This page follows one antibody Fv, a paired VH and VL, as changes are made to it one variant after another. The target is the HTH-type transcriptional regulator Rgg C-terminal domain-containing protein from unclassified Streptococcus, and the sequence shown may be only one domain of it. Every structure and every binding outcome here is computed; none of it has been measured in a laboratory.

Target sequence: MIKDHFYSENEAYHRTVYLYAKGEFLYRKGEKEIGLEKMEQAIQVLSILDCKDSANYYKQGLQELINKS

Starting design: VH: QVQLVQSGAEVKKPGSSVKVSCKASGGSISNKYISWVRQAPGQGLEWMGRILLPVDMLNYAQKFQGRVTITADESTSTAYMELSSLRSEDTAVYYCASNTSLVRIFSLAFTIWGQGTMVTVSS VL: DIQMTQSPSSLSASVGDRVTITCRASQGISNELAWYQQKPGKAPKLLIYDASKLQTGVPSRFSGSGSGTDFTFTISSLQPEDIATYYCQQQYSKPWTFGGGTKVEIK

The two are predicted to dock like this:
């Protein structure tokens, strides 16, 4: 089915932060590879949205999570 | 690794539209960003737009806003780019491209490219 | 839009020569720059990302440096298979503009 609904940049920002949170939850739950993929995707999308400070904030959080594992 | 396979060459008249497909094989497109980049004969590369499937967002270059429509069908792992109101200056090779970085790599550089689709616009 | 000015537009060198290509951004782009190689009739191939990091499987004779506005791409010892056009691309902000390209030929 052709996807026919897309979000604005503001809506995309909110969905992206949620994507990161979901990824972190999965990582802590033990689904590490899927969790990391979602967190990385969220960071990349924040950069695409020109939200560089937020991208760096979450990038640091991801690095800390990996280091504690 | 995922491969991107594009539809075949097209010859179009001015004023018509073209729709180019980009099928991912060896993986899904649901977690990917698919960009469209074109190259006129003997010229450089020009980014047209991107679909961000993980967050259901479209991202168009302003130059193409209103003429380009990017869509995707996740069930067939295929992205589409449609360019309307074609002119002779739209004659180009159209590429789809994606980034498939490992977790430790945050770069948005295009690591995977389709083979290109030649679109010729002539009267 | 960030303009990417690439020079030279073409060059001719001998096998074994050191080849240098420059790319200048119209505003600061940090290290968010990629270099691609394109052979005639083929899609571009990523060589370098984040200005200086070598993509997996790319020969070590290719390198990149720079940050901010001034970037350099180098082939330390040109090989016959390196005949191609090389493009830089900024990854900093939309639209993700490319440089004009540098055609590299063998004398």
């Amino acid at each position: 089915m052709i996807k026919d609904h897309f979000y604005s940049e503001n809506e995309a920002y909110h969905r992206t932060v949620y994507l990161y949170a979901k990824g972190e939850f999965l990582y802590r739950k033990g689904e590490k590879e899927i969790g990391l993929e979602k967190m990385e995707q969220a960071i990349q999308v924040l950069s695409i949205l020109d939200c560089k400070d937020s991208a760096n904030y979450y990038k640091q959080g991801l690095q800390e999570l990996i280091n504690k594992s | 690794q995922v491969q991107l396979v594009q539809s075949g060459a097209e010859v179009k008249k001015p004023g018509s539209s073209v729709k180019v497909s980009c099928k991912a094989s060896g993986g899904s497109i649901s977690n990917k960003y698919i960009s469209w980049v074109r190259q006129a004969p003997g010229q450089g590369l020009e980014w047209m737009g991107r679909i961000l499937l993980p967050v259901d967002m479209l991202n168009y270059a302003q130059k193409f806003q209103g003429r380009v429509t990017i869509t995707a069908d996740e069930s067939t792992s295929t992205a589409y780019m449609e360019l309307s109101s074609l002119r002779s200056e739209d004659t180009a090779v159209y590429y789809c491209a994606s980034n498939t970085s490992l977790v430790r790599i945050f770069s948005l550089a295009f690591t995977i490219w389709g083979q290109g689709t030649m679109v010729t616009v002539s009267s | 839009d960030i303009q990417m000015t690439q020079s030279p537009s073409s060059l001719s060198a001998s096998v074994g020569d050191r080849v240098t290509i420059t790319c200048r951004a119209s505003q600061g782009i940090s290290n968010e720059l990629a270099w691609y190689q394109q052979k005639p009739g083929k899609a571009p191939k990523l060589l370098i990302y984040d200005a200086s990091k070598l993509q997996t499987g790319v020969p070590s004779r290719f390198s990149g440096s720079g940050s901010g506005t001034d970037f350099t791409f180098t082939i330390s010892s040109l090989q016959p298979e390196d005949i191609a056009t090389y493009y830089c691309q900024q990854q900093y902000s939309k639209p993700w503009t490319f440089g004009g390209g540098t055609k590299v030929e063998i004398k």

Residues are numbered sequentially along each chain, not by an antibody numbering scheme.

How does the starting design sit? In the model, VH does most of the work. Its CDR-H2 lies over the target's N-terminal loop and the helices beside it: VH Asp56 forms salt bridges with target Lys3 and Arg15, VH Met57 rests against target Glu9, Ala12 and Leu49, and VH Leu58 meets target Phe6. In CDR-H1, VH Tyr33 hydrogen-bonds with target Gln41 and Gln44. In CDR-H3, VH Phe106 sits among target Glu40, Ile43, Lys59 and Leu62, while VH Leu108 touches target Gln44 and Ile48. VL adds a smaller patch, including a salt bridge from VL Glu32 to target Lys52.

Each variant below is built on the template, meaning the best design so far, and is compared with it. A variant predicted to bind better becomes the new template; otherwise the template stays.

Indicate whether VH Pro54→His + Arg104→Tyr + Phe106→Lys raises, lowers, or preserves binding to the target.

Result: Lowers it, by a large predicted margin, so the template stays. In the template, Pro54 in CDR-H2 rests on target Gln41, Arg104 in CDR-H3 only grazes target Glu40, and Phe106 is surrounded by target Glu40, Ile43, Lys59 and Leu62. The model finds no reliable placement for the variant, so its new contacts can't be read. One likely factor is that Lys106 puts a positive charge where an aromatic ring was, close to target Lys59, but the three changes aren't separated.

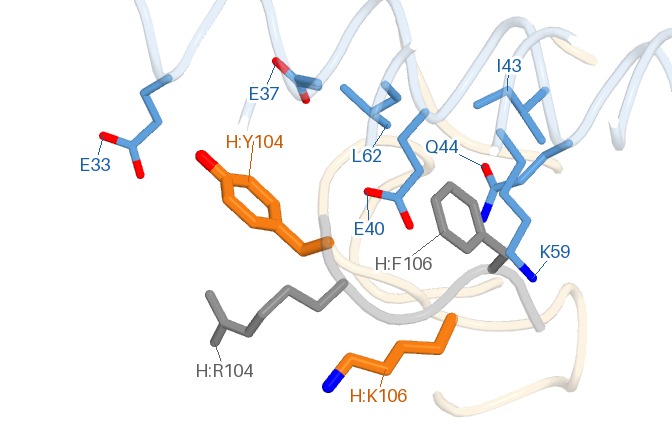
Close-up of VH Phe106→Lys and Arg104→Tyr laid onto the earlier design's pose, with old side chains gray, new ones orange and target residues, including Glu40, Ile43, Lys59 and Leu62, blue. In every panel, a dashed line is a polar contact in that particular model; some don't hold up in repeat predictions, and the text doesn't count them.

State whether VH Tyr33→Phe + Leu58→Thr is favourable or unfavourable for binding.

Result: Favourable, by a plain predicted margin, and this pair becomes the template. Tyr33 in CDR-H1 hydrogen-bonds with target Gln41 and Gln44; Phe33 gives up both bonds but now lies against target Gln41, Gln44, Val45 and Ile48. Thr58 in CDR-H2 keeps Leu58's contact with target Phe6 and adds a backbone-to-backbone hydrogen bond with target Tyr7. Some contacts with target Ile2 and Lys3 disappear. The less polar Phe ring probably suits Val45 and Ile48, though the two changes arrive together and can't be credited separately.

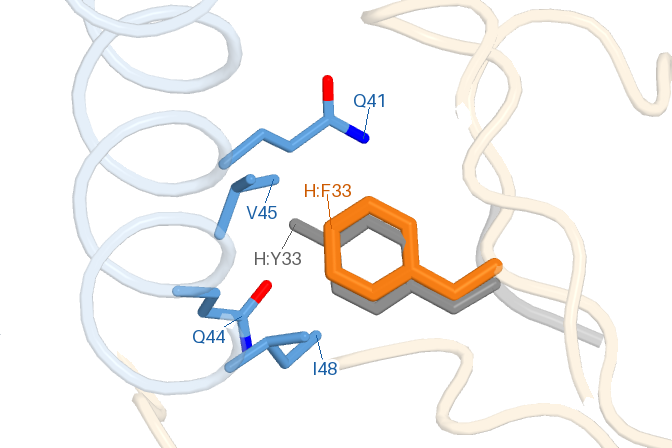
Close-up of VH Tyr33→Phe with target Gln41, Gln44, Val45 and Ile48.

Does VH Ser107→Arg render the binder less effective at binding the target?

Result: Yes, less effective in the prediction, by a plain margin, and the template is kept. Ser107 sits in CDR-H3, where its backbone hydrogen-bonds to target Gln44. With Arg107 that bond is gone and only a glancing contact with Gln44 remains; nearby, VH Leu52 also loses its contact with target Val45. Since this change is made alone, the predicted loss belongs to it. Arg's much greater bulk probably disturbs the close approach of the backbone here.

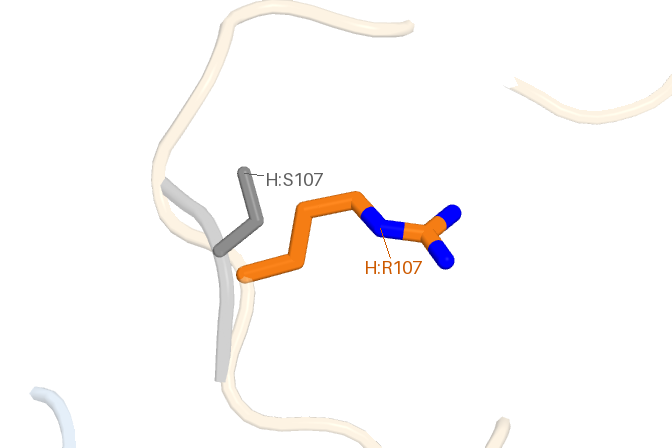
Close-up of VH Ser107→Arg, with no target residue close enough to be drawn.

Would you expect VH Asn31→Gly + Arg104→Gly + Phe106→Gly to help this binder engage the target?

Result: No, it should hinder engagement, and the predicted drop is large. The template is unchanged. Asn31 in CDR-H1 hydrogen-bonds to target Glu37 through its side chain and to target Gln41 through its backbone. Arg104 grazes target Glu40 and Ile66, and Phe106 covers target Glu40, Ile43 and Lys59. The variant has no dependable modelled position. Glycine has no side chain to replace any of these contacts, which probably matters, but the share of each position is unknown.

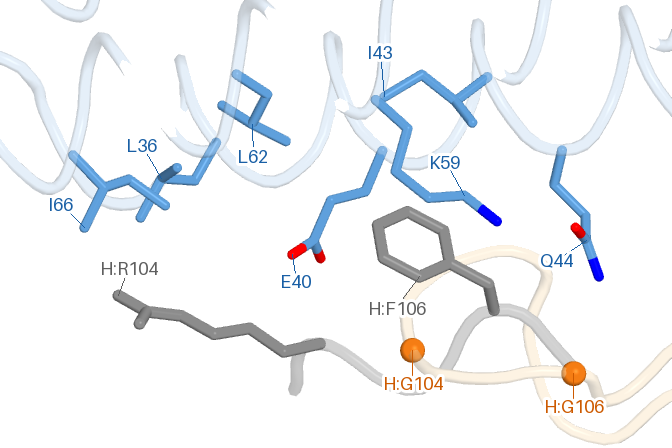
Close-up of VH Phe106→Gly and Arg104→Gly with target Leu36, Glu40, Ile43, Gln44, Lys59, Leu62 and Ile66.

hey, VH Met57→Tyr: good idea or bad idea for binding?

Result: Good idea; predicted affinity rises by a plain margin, and Tyr57 joins the template. Position 57 is in CDR-H2, facing target Ser8, Glu9, Ala12 and Leu49, and Tyr57 touches the same four residues that Met57 did. Elsewhere, the backbone of VH Phe106 gains a hydrogen bond to target Gln44, while VH Pro54, Val55 and Asn59 each lose a contact. The change stands alone, so the predicted gain is its own. A broad aromatic ring may simply cover this mixed surface better than Met's flexible chain.

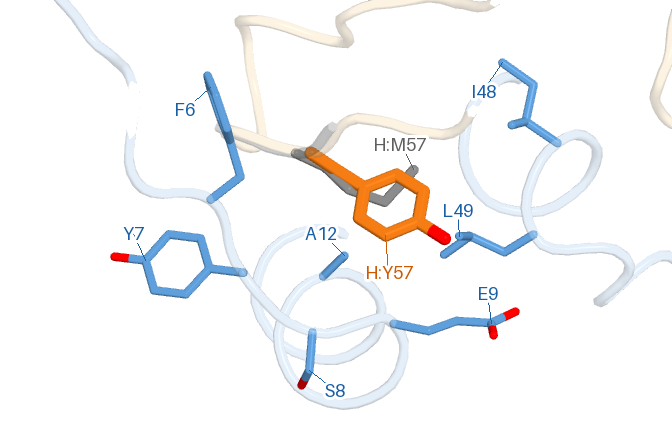
Close-up of VH Met57→Tyr with target Phe6, Tyr7, Ser8, Glu9, Ala12, Ile48 and Leu49.

Is binding gained or reduced with VH Asp56→Tyr + Tyr57→His + Thr58→Asp?

Result: Reduced, by a large predicted margin, so the template stays. All three are neighbours in CDR-H2. Asp56 holds target Lys3 and Arg15 by salt bridges; Tyr56 has neither and leans on target Phe6 instead, keeping only the backbone bond with target Tyr7. His57 loses target Ser8, and Asp58 still meets Phe6. The whole pose shifts, and CDR-H1 drops its hydrogen bonds to target Glu37 and Gln41. Losing the negative charge opposite Lys3 and Arg15 is a likely contributor, though not one that can be isolated here.

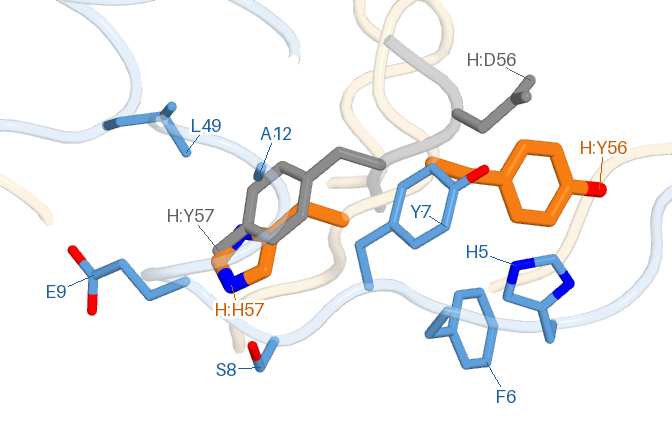
Close-up of VH Tyr57→His and Asp56→Tyr with target His5, Phe6, Tyr7, Ser8, Glu9, Ala12 and Leu49.

Indicate whether VH Asn31→Asp + Arg104→Asn + Ile105→Phe raises, lowers, or preserves binding to the target.

Result: Preserves it, as far as the prediction can tell, and the template isn't replaced. Asp31 loses the side-chain hydrogen bond to target Glu37, as expected between two acidic groups, but its backbone still bonds to target Gln41. Asn104 gives up Arg104's contact with target Ile66 and keeps the backbone bond to target Glu40. At 105, the backbone bond moves from Glu40 to target Gln44. Taken together, these small exchanges seem to balance out.

State whether VH Val55→Ile + Ser101→Tyr + Leu108→His is favourable or unfavourable for binding.

Result: Unfavourable, with a large predicted loss; the template holds. That is surprising from the contacts alone. Ile55 in CDR-H2 keeps target Arg15, Thr16 and Val45 and adds Ala12, Tyr101 in CDR-H3 gains a hydrogen bond to target Glu40, and His108 still touches target Gln44 and Ile48. On the other side, VH Ile51 leaves target Phe6, and VH Asp56 loses its backbone bond with target Tyr7. The more polar His108 may suit Ile48 less well than Leu, but the contacts don't really explain so large a drop.

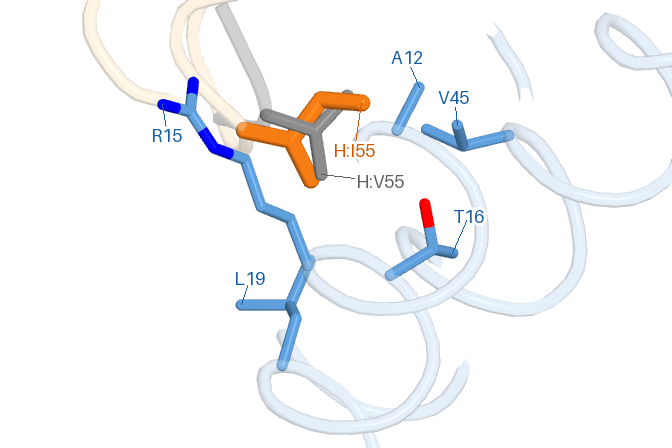
Close-up of VH Val55→Ile with target Ala12, Arg15, Thr16, Leu19 and Val45.

Does VH Tyr57→Leu + Arg104→Tyr + Ile105→Asp render the binder less effective at binding the target?

Result: Yes, much less effective in the prediction, and the template stays. Tyr57 covers target Ser8, Glu9, Ala12 and Leu49; Arg104 bonds to target Glu40 through its backbone and touches target Ile66; Ile105 also reaches Glu40 through its backbone. The model can't place the variant with any certainty, so what replaces these contacts is unknown. Asp105 would bring a negative charge near the acidic Glu40, a plausible cost, but the other two changes may matter as much.

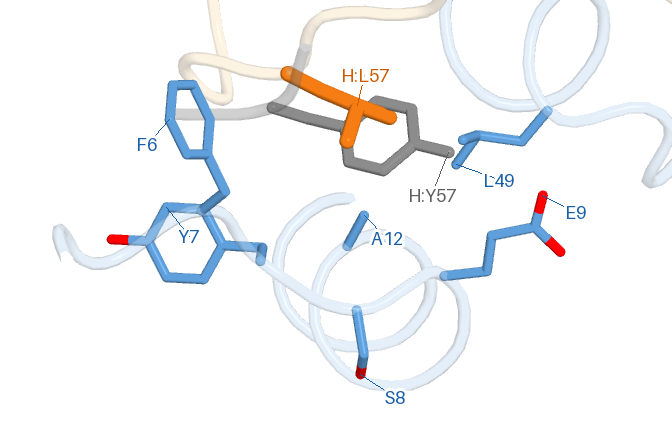
Close-up of VH Tyr57→Leu with target Phe6, Tyr7, Ser8, Glu9, Ala12 and Leu49.

Would you expect VH Phe33→Ala + Leu108→Phe to help this binder engage the target?

Result: No, it should hinder engagement, and by a large predicted margin. The template is kept. Phe33 in CDR-H1 lies against target Gln41, Gln44, Val45 and Ile48, and Leu108 in CDR-H3 shares Gln44 and Ile48 with it. No trustworthy pose emerges for the variant. Ala33 is far too small to cover what Phe33 covers, which probably hurts; whether the larger Phe108 adds to the damage can't be told.

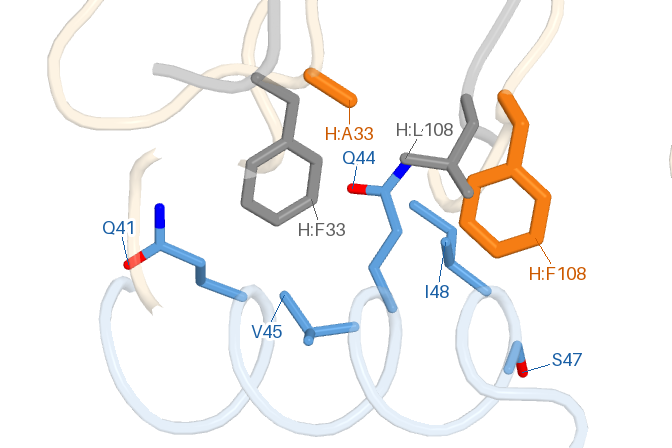
Close-up of VH Leu108→Phe and Phe33→Ala with target Gln41, Gln44, Val45, Ser47 and Ile48.

hey, VH Asn59→Val + VH Leu108→Glu + VL Glu32→Val: good idea or bad idea for binding?

Result: Bad idea; predicted binding drops sharply, and the template remains. VL Glu32, in CDR-L1, forms a salt bridge with target Lys52, and VL Val32 has no lasting contact at all. VH Glu108 keeps target Ile48 but loses Gln44, while VH position 59 only brushes Ile48 before and after. The pose shifts, and VH Ile51 and Leu52 lose target Phe6 and Val45. An uncharged Val can't pair with Lys52, a likely part of the loss, though the charge placed at VH 108 is also in play.

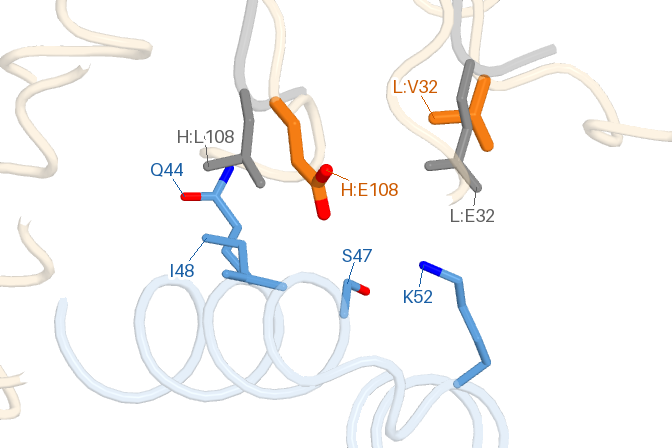
Close-up of VH Leu108→Glu and VL Glu32→Val with target Gln44, Ser47, Ile48 and Lys52.

Is binding gained or reduced with VH Phe33→Pro + Val103→Asn?

Result: Reduced, by a plain predicted margin, so the template carries on. Pro33 touches only target Ile48, where Phe33 also reaches Gln41, Gln44 and Val45. Asn103 in CDR-H3 loses Val103's contact with target Leu36 and just grazes Glu40. VH Asp56 also loses its salt bridge with target Arg15, while VH Tyr57 gains a hydrogen bond to target Glu9. The missing aromatic ring at 33 is a reasonable suspect, but the pair isn't separated.

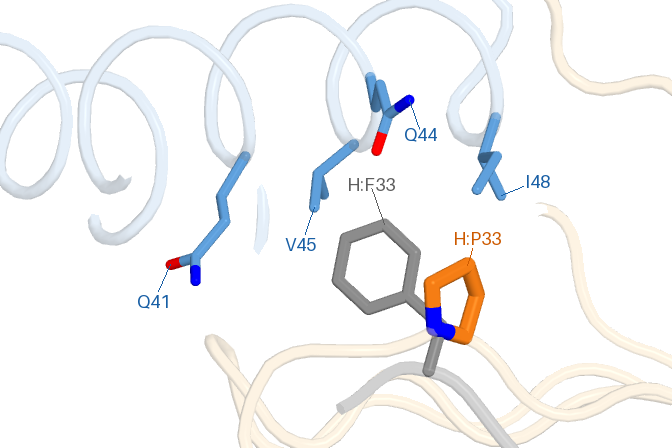
Close-up of VH Phe33→Pro with target Gln41, Gln44, Val45 and Ile48.

Indicate whether VH Ile51→Pro + Asp56→Glu + Thr58→Asp raises, lowers, or preserves binding to the target.

Result: Lowers it, by a large predicted margin, and the template is unchanged. These CDR-H2 positions all face the target's N-terminal loop. Ile51 and Thr58 both touch target Phe6, and neither Pro51 nor Asp58 holds a steady contact. Glu56 keeps a salt bridge with target Arg15 but not with Lys3, and its backbone bond with Tyr7 is gone. The pose shifts as well. Glu has the same charge as Asp but a longer side chain, so a difference in reach may contribute alongside the other two changes.

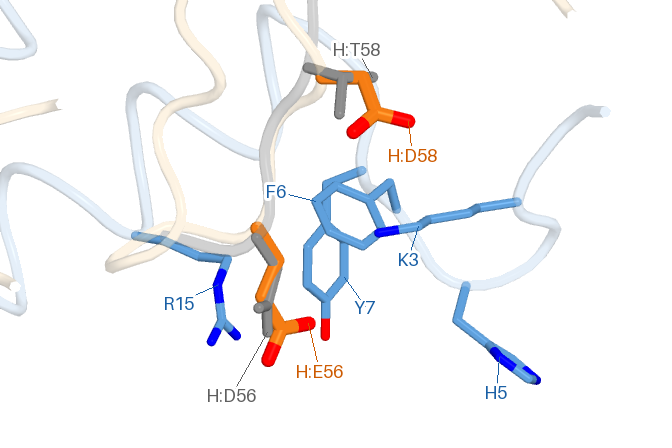
Close-up of VH Asp56→Glu and Thr58→Asp with target Lys3, His5, Phe6, Tyr7 and Arg15.

State whether VH Asn31→Glu + Ile51→Tyr + Asp56→Gln is favourable or unfavourable for binding.

Result: Unfavourable, by a plain predicted margin; the template stays. Glu31 loses the side-chain bond to target Glu37 and keeps the backbone bond to target Gln41. Tyr51 still meets target Phe6. Gln56 keeps target Tyr7 and gains a hydrogen bond to the backbone of target His5, but both salt bridges, to target Lys3 and Arg15, are lost. Gln is neutral and can't replace Asp's charge, which probably weighs here, with the other changes contributing an unknown amount.

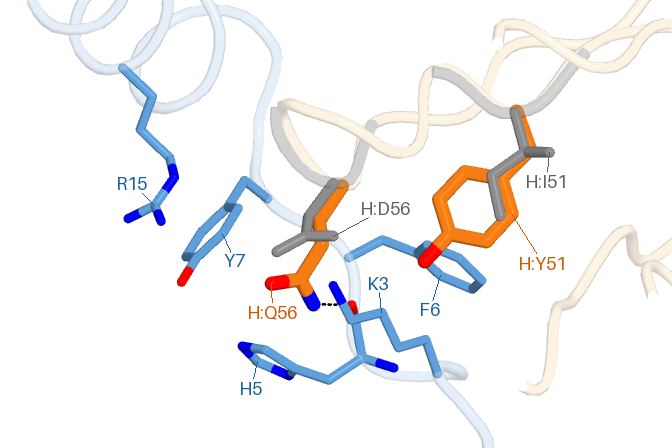
Close-up of VH Asp56→Gln and Ile51→Tyr with target Lys3, His5, Phe6, Tyr7 and Arg15.

Does VH Leu53→Gln + Ile105→Leu render the binder less effective at binding the target?

Result: Yes, less effective in the prediction, by a plain margin, and the template is retained. Position 53 in CDR-H2 only skims target Lys3, with Leu or with Gln. At 105 in CDR-H3, the backbone bond to target Glu40 disappears, and neighbouring VH Phe106 loses its backbone bond to target Gln44. VH Val55 gains one to target Arg15. Leu and Ile are alike in size and polarity, so the chemistry offers no clear reason for the loss.

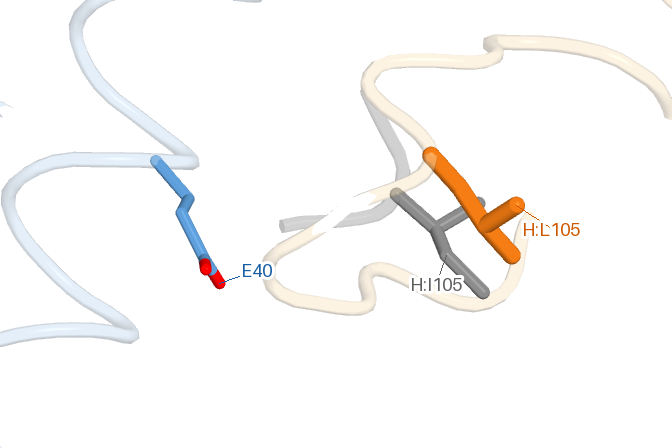
Close-up of VH Ile105→Leu with target Glu40.

Would you expect VH Val103→Asn + VH Ile105→Ser + VL Lys53→Ser to help this binder engage the target?

Result: Yes, it should help, by a plain predicted margin, and all three changes enter the template. The contacts don't make the reason obvious. Asn103 gives up target Leu36, Ser105 swaps a backbone bond for a glancing touch on target Glu40, and VL position 53, in CDR-L2, has no steady contact in either version. The one visible gain is a hydrogen bond from VH Ser101 to target Glu40. Small polar residues may suit this part of CDR-H3, which lies near acidic Glu40, but no single change can take the credit.

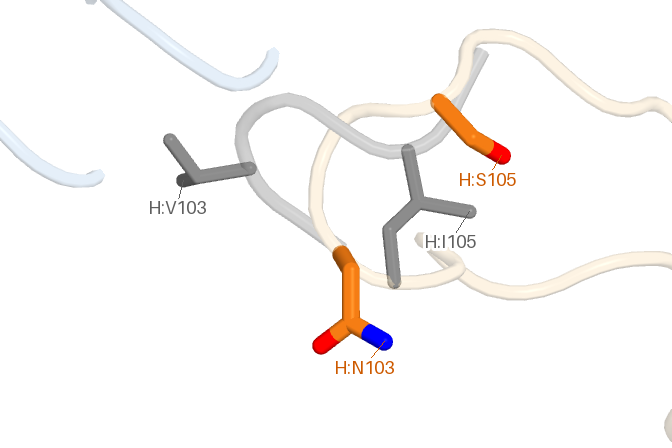
Close-up of VH Val103→Asn and Ile105→Ser, the old binder laid onto the new pose, with no target residue close enough to be drawn.

hey, VH Asn99→Gly + Ser107→Thr: good idea or bad idea for binding?

Result: Bad idea; predicted binding drops by a plain margin, and the template stands. Both positions are in CDR-H3. Asn99 has only a slight contact with target Gln44, which Gly99 loses. Thr107 keeps the backbone hydrogen bond to Gln44 that Ser107 makes. So little changes at the interface that the contacts don't account for the loss.

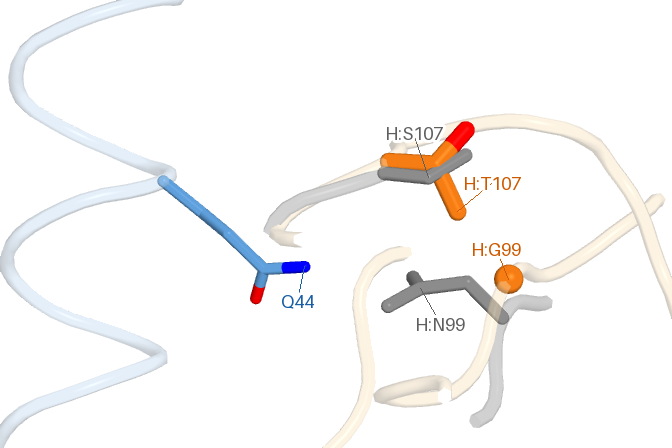
Close-up of VH Ser107→Thr and Asn99→Gly with target Gln44.

Is binding gained or reduced with VH Asp56→Glu + Phe106→Asn?

Result: Reduced, by a large predicted margin, and the template is kept. Glu56 holds on to target Lys3 and Tyr7 but loses the salt bridge with target Arg15. Phe106 sits among target Glu40, Ile43, Lys59 and Leu62, while Asn106 merely grazes Gln44 and Lys59. VH Ser101 also loses its hydrogen bond to Glu40. A small polar Asn can't cover Ile43 and Leu62 as an aromatic ring does, which is probably important, though Glu56 may share the blame.

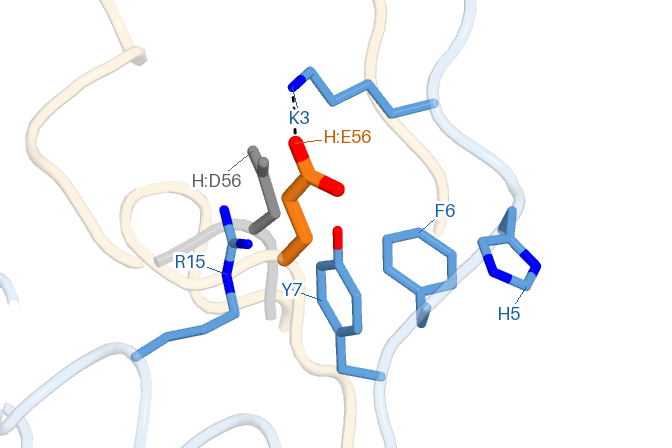
Close-up of VH Asp56→Glu with target Lys3, His5, Phe6, Tyr7 and Arg15.

Which design comes out best? It is the template left standing after this last variant, carrying VH Tyr33→Phe + Met57→Tyr + Leu58→Thr + Val103→Asn + Ile105→Ser and VL Lys53→Ser. It is predicted to bind far better than the starting design, and its modelled interface is confident.

Final design: VH: QVQLVQSGAEVKKPGSSVKVSCKASGGSISNKFISWVRQAPGQGLEWMGRILLPVDYTNYAQKFQGRVTITADESTSTAYMELSSLRSEDTAVYYCASNTSLNRSFSLAFTIWGQGTMVTVSS VL: DIQMTQSPSSLSASVGDRVTITCRASQGISNELAWYQQKPGKAPKLLIYDASSLQTGVPSRFSGSGSGTDFTFTISSLQPEDIATYYCQQQYSKPWTFGGGTKVEIK

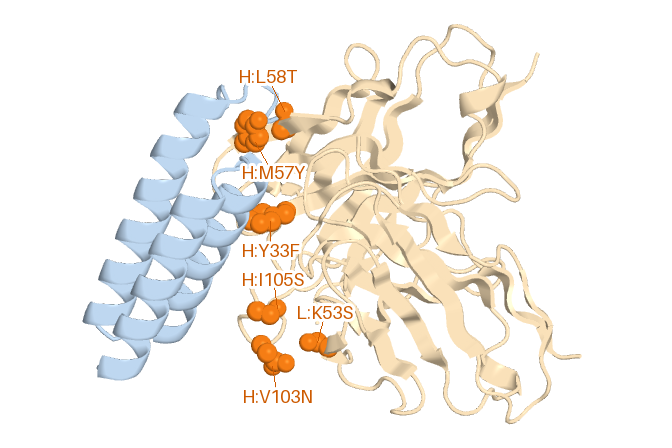
The whole final complex, with the target pale blue, the binder pale orange, and the side chains that differ from the start as orange spheres.

What does this target want from a binder? The predictions favor aromatic side chains at three VH positions. Tyr57, over target Ser8, Glu9, Ala12 and Leu49, has the clearest support, because it improves on Met by itself. Phe33 covers target Gln41, Gln44, Val45 and Ile48, and both Ala and Pro there appear in losing variants. Phe106 fills the site around target Ile43 and Leu62, and Lys, Gly and Asn each appear in variants with large predicted losses.

Charge matters at the edges. The predictions favor Asp at VH 56, facing target Lys3 and Arg15: Tyr, Gln and even Glu all come with losses, though never alone. VL Glu32 opposite target Lys52 looks worth keeping, on the evidence of one mixed variant. At VH 108, Leu is the safe choice beside target Ile48, since His, Phe and Glu all sit in losing groups. VH 58 does well with Thr, while Asp there appears only in poor combinations.

CDR-H3 also needs a close backbone approach at VH 107, where Arg alone is predicted to hurt. Nearby, VH 103 and 105 accept small polar residues in the best design, whereas Asp and Leu at 105 belong to losing variants. VH 31 seems more forgiving: Asp is tolerated in a neutral variant, while Gly and Glu appear only in losing ones. What the predictions advise against, then, is stripping away the aromatic residues, removing the acid that faces Lys3 and Arg15, or placing bulk at VH 107. Where changes were made together, these remain leanings, not proven rules.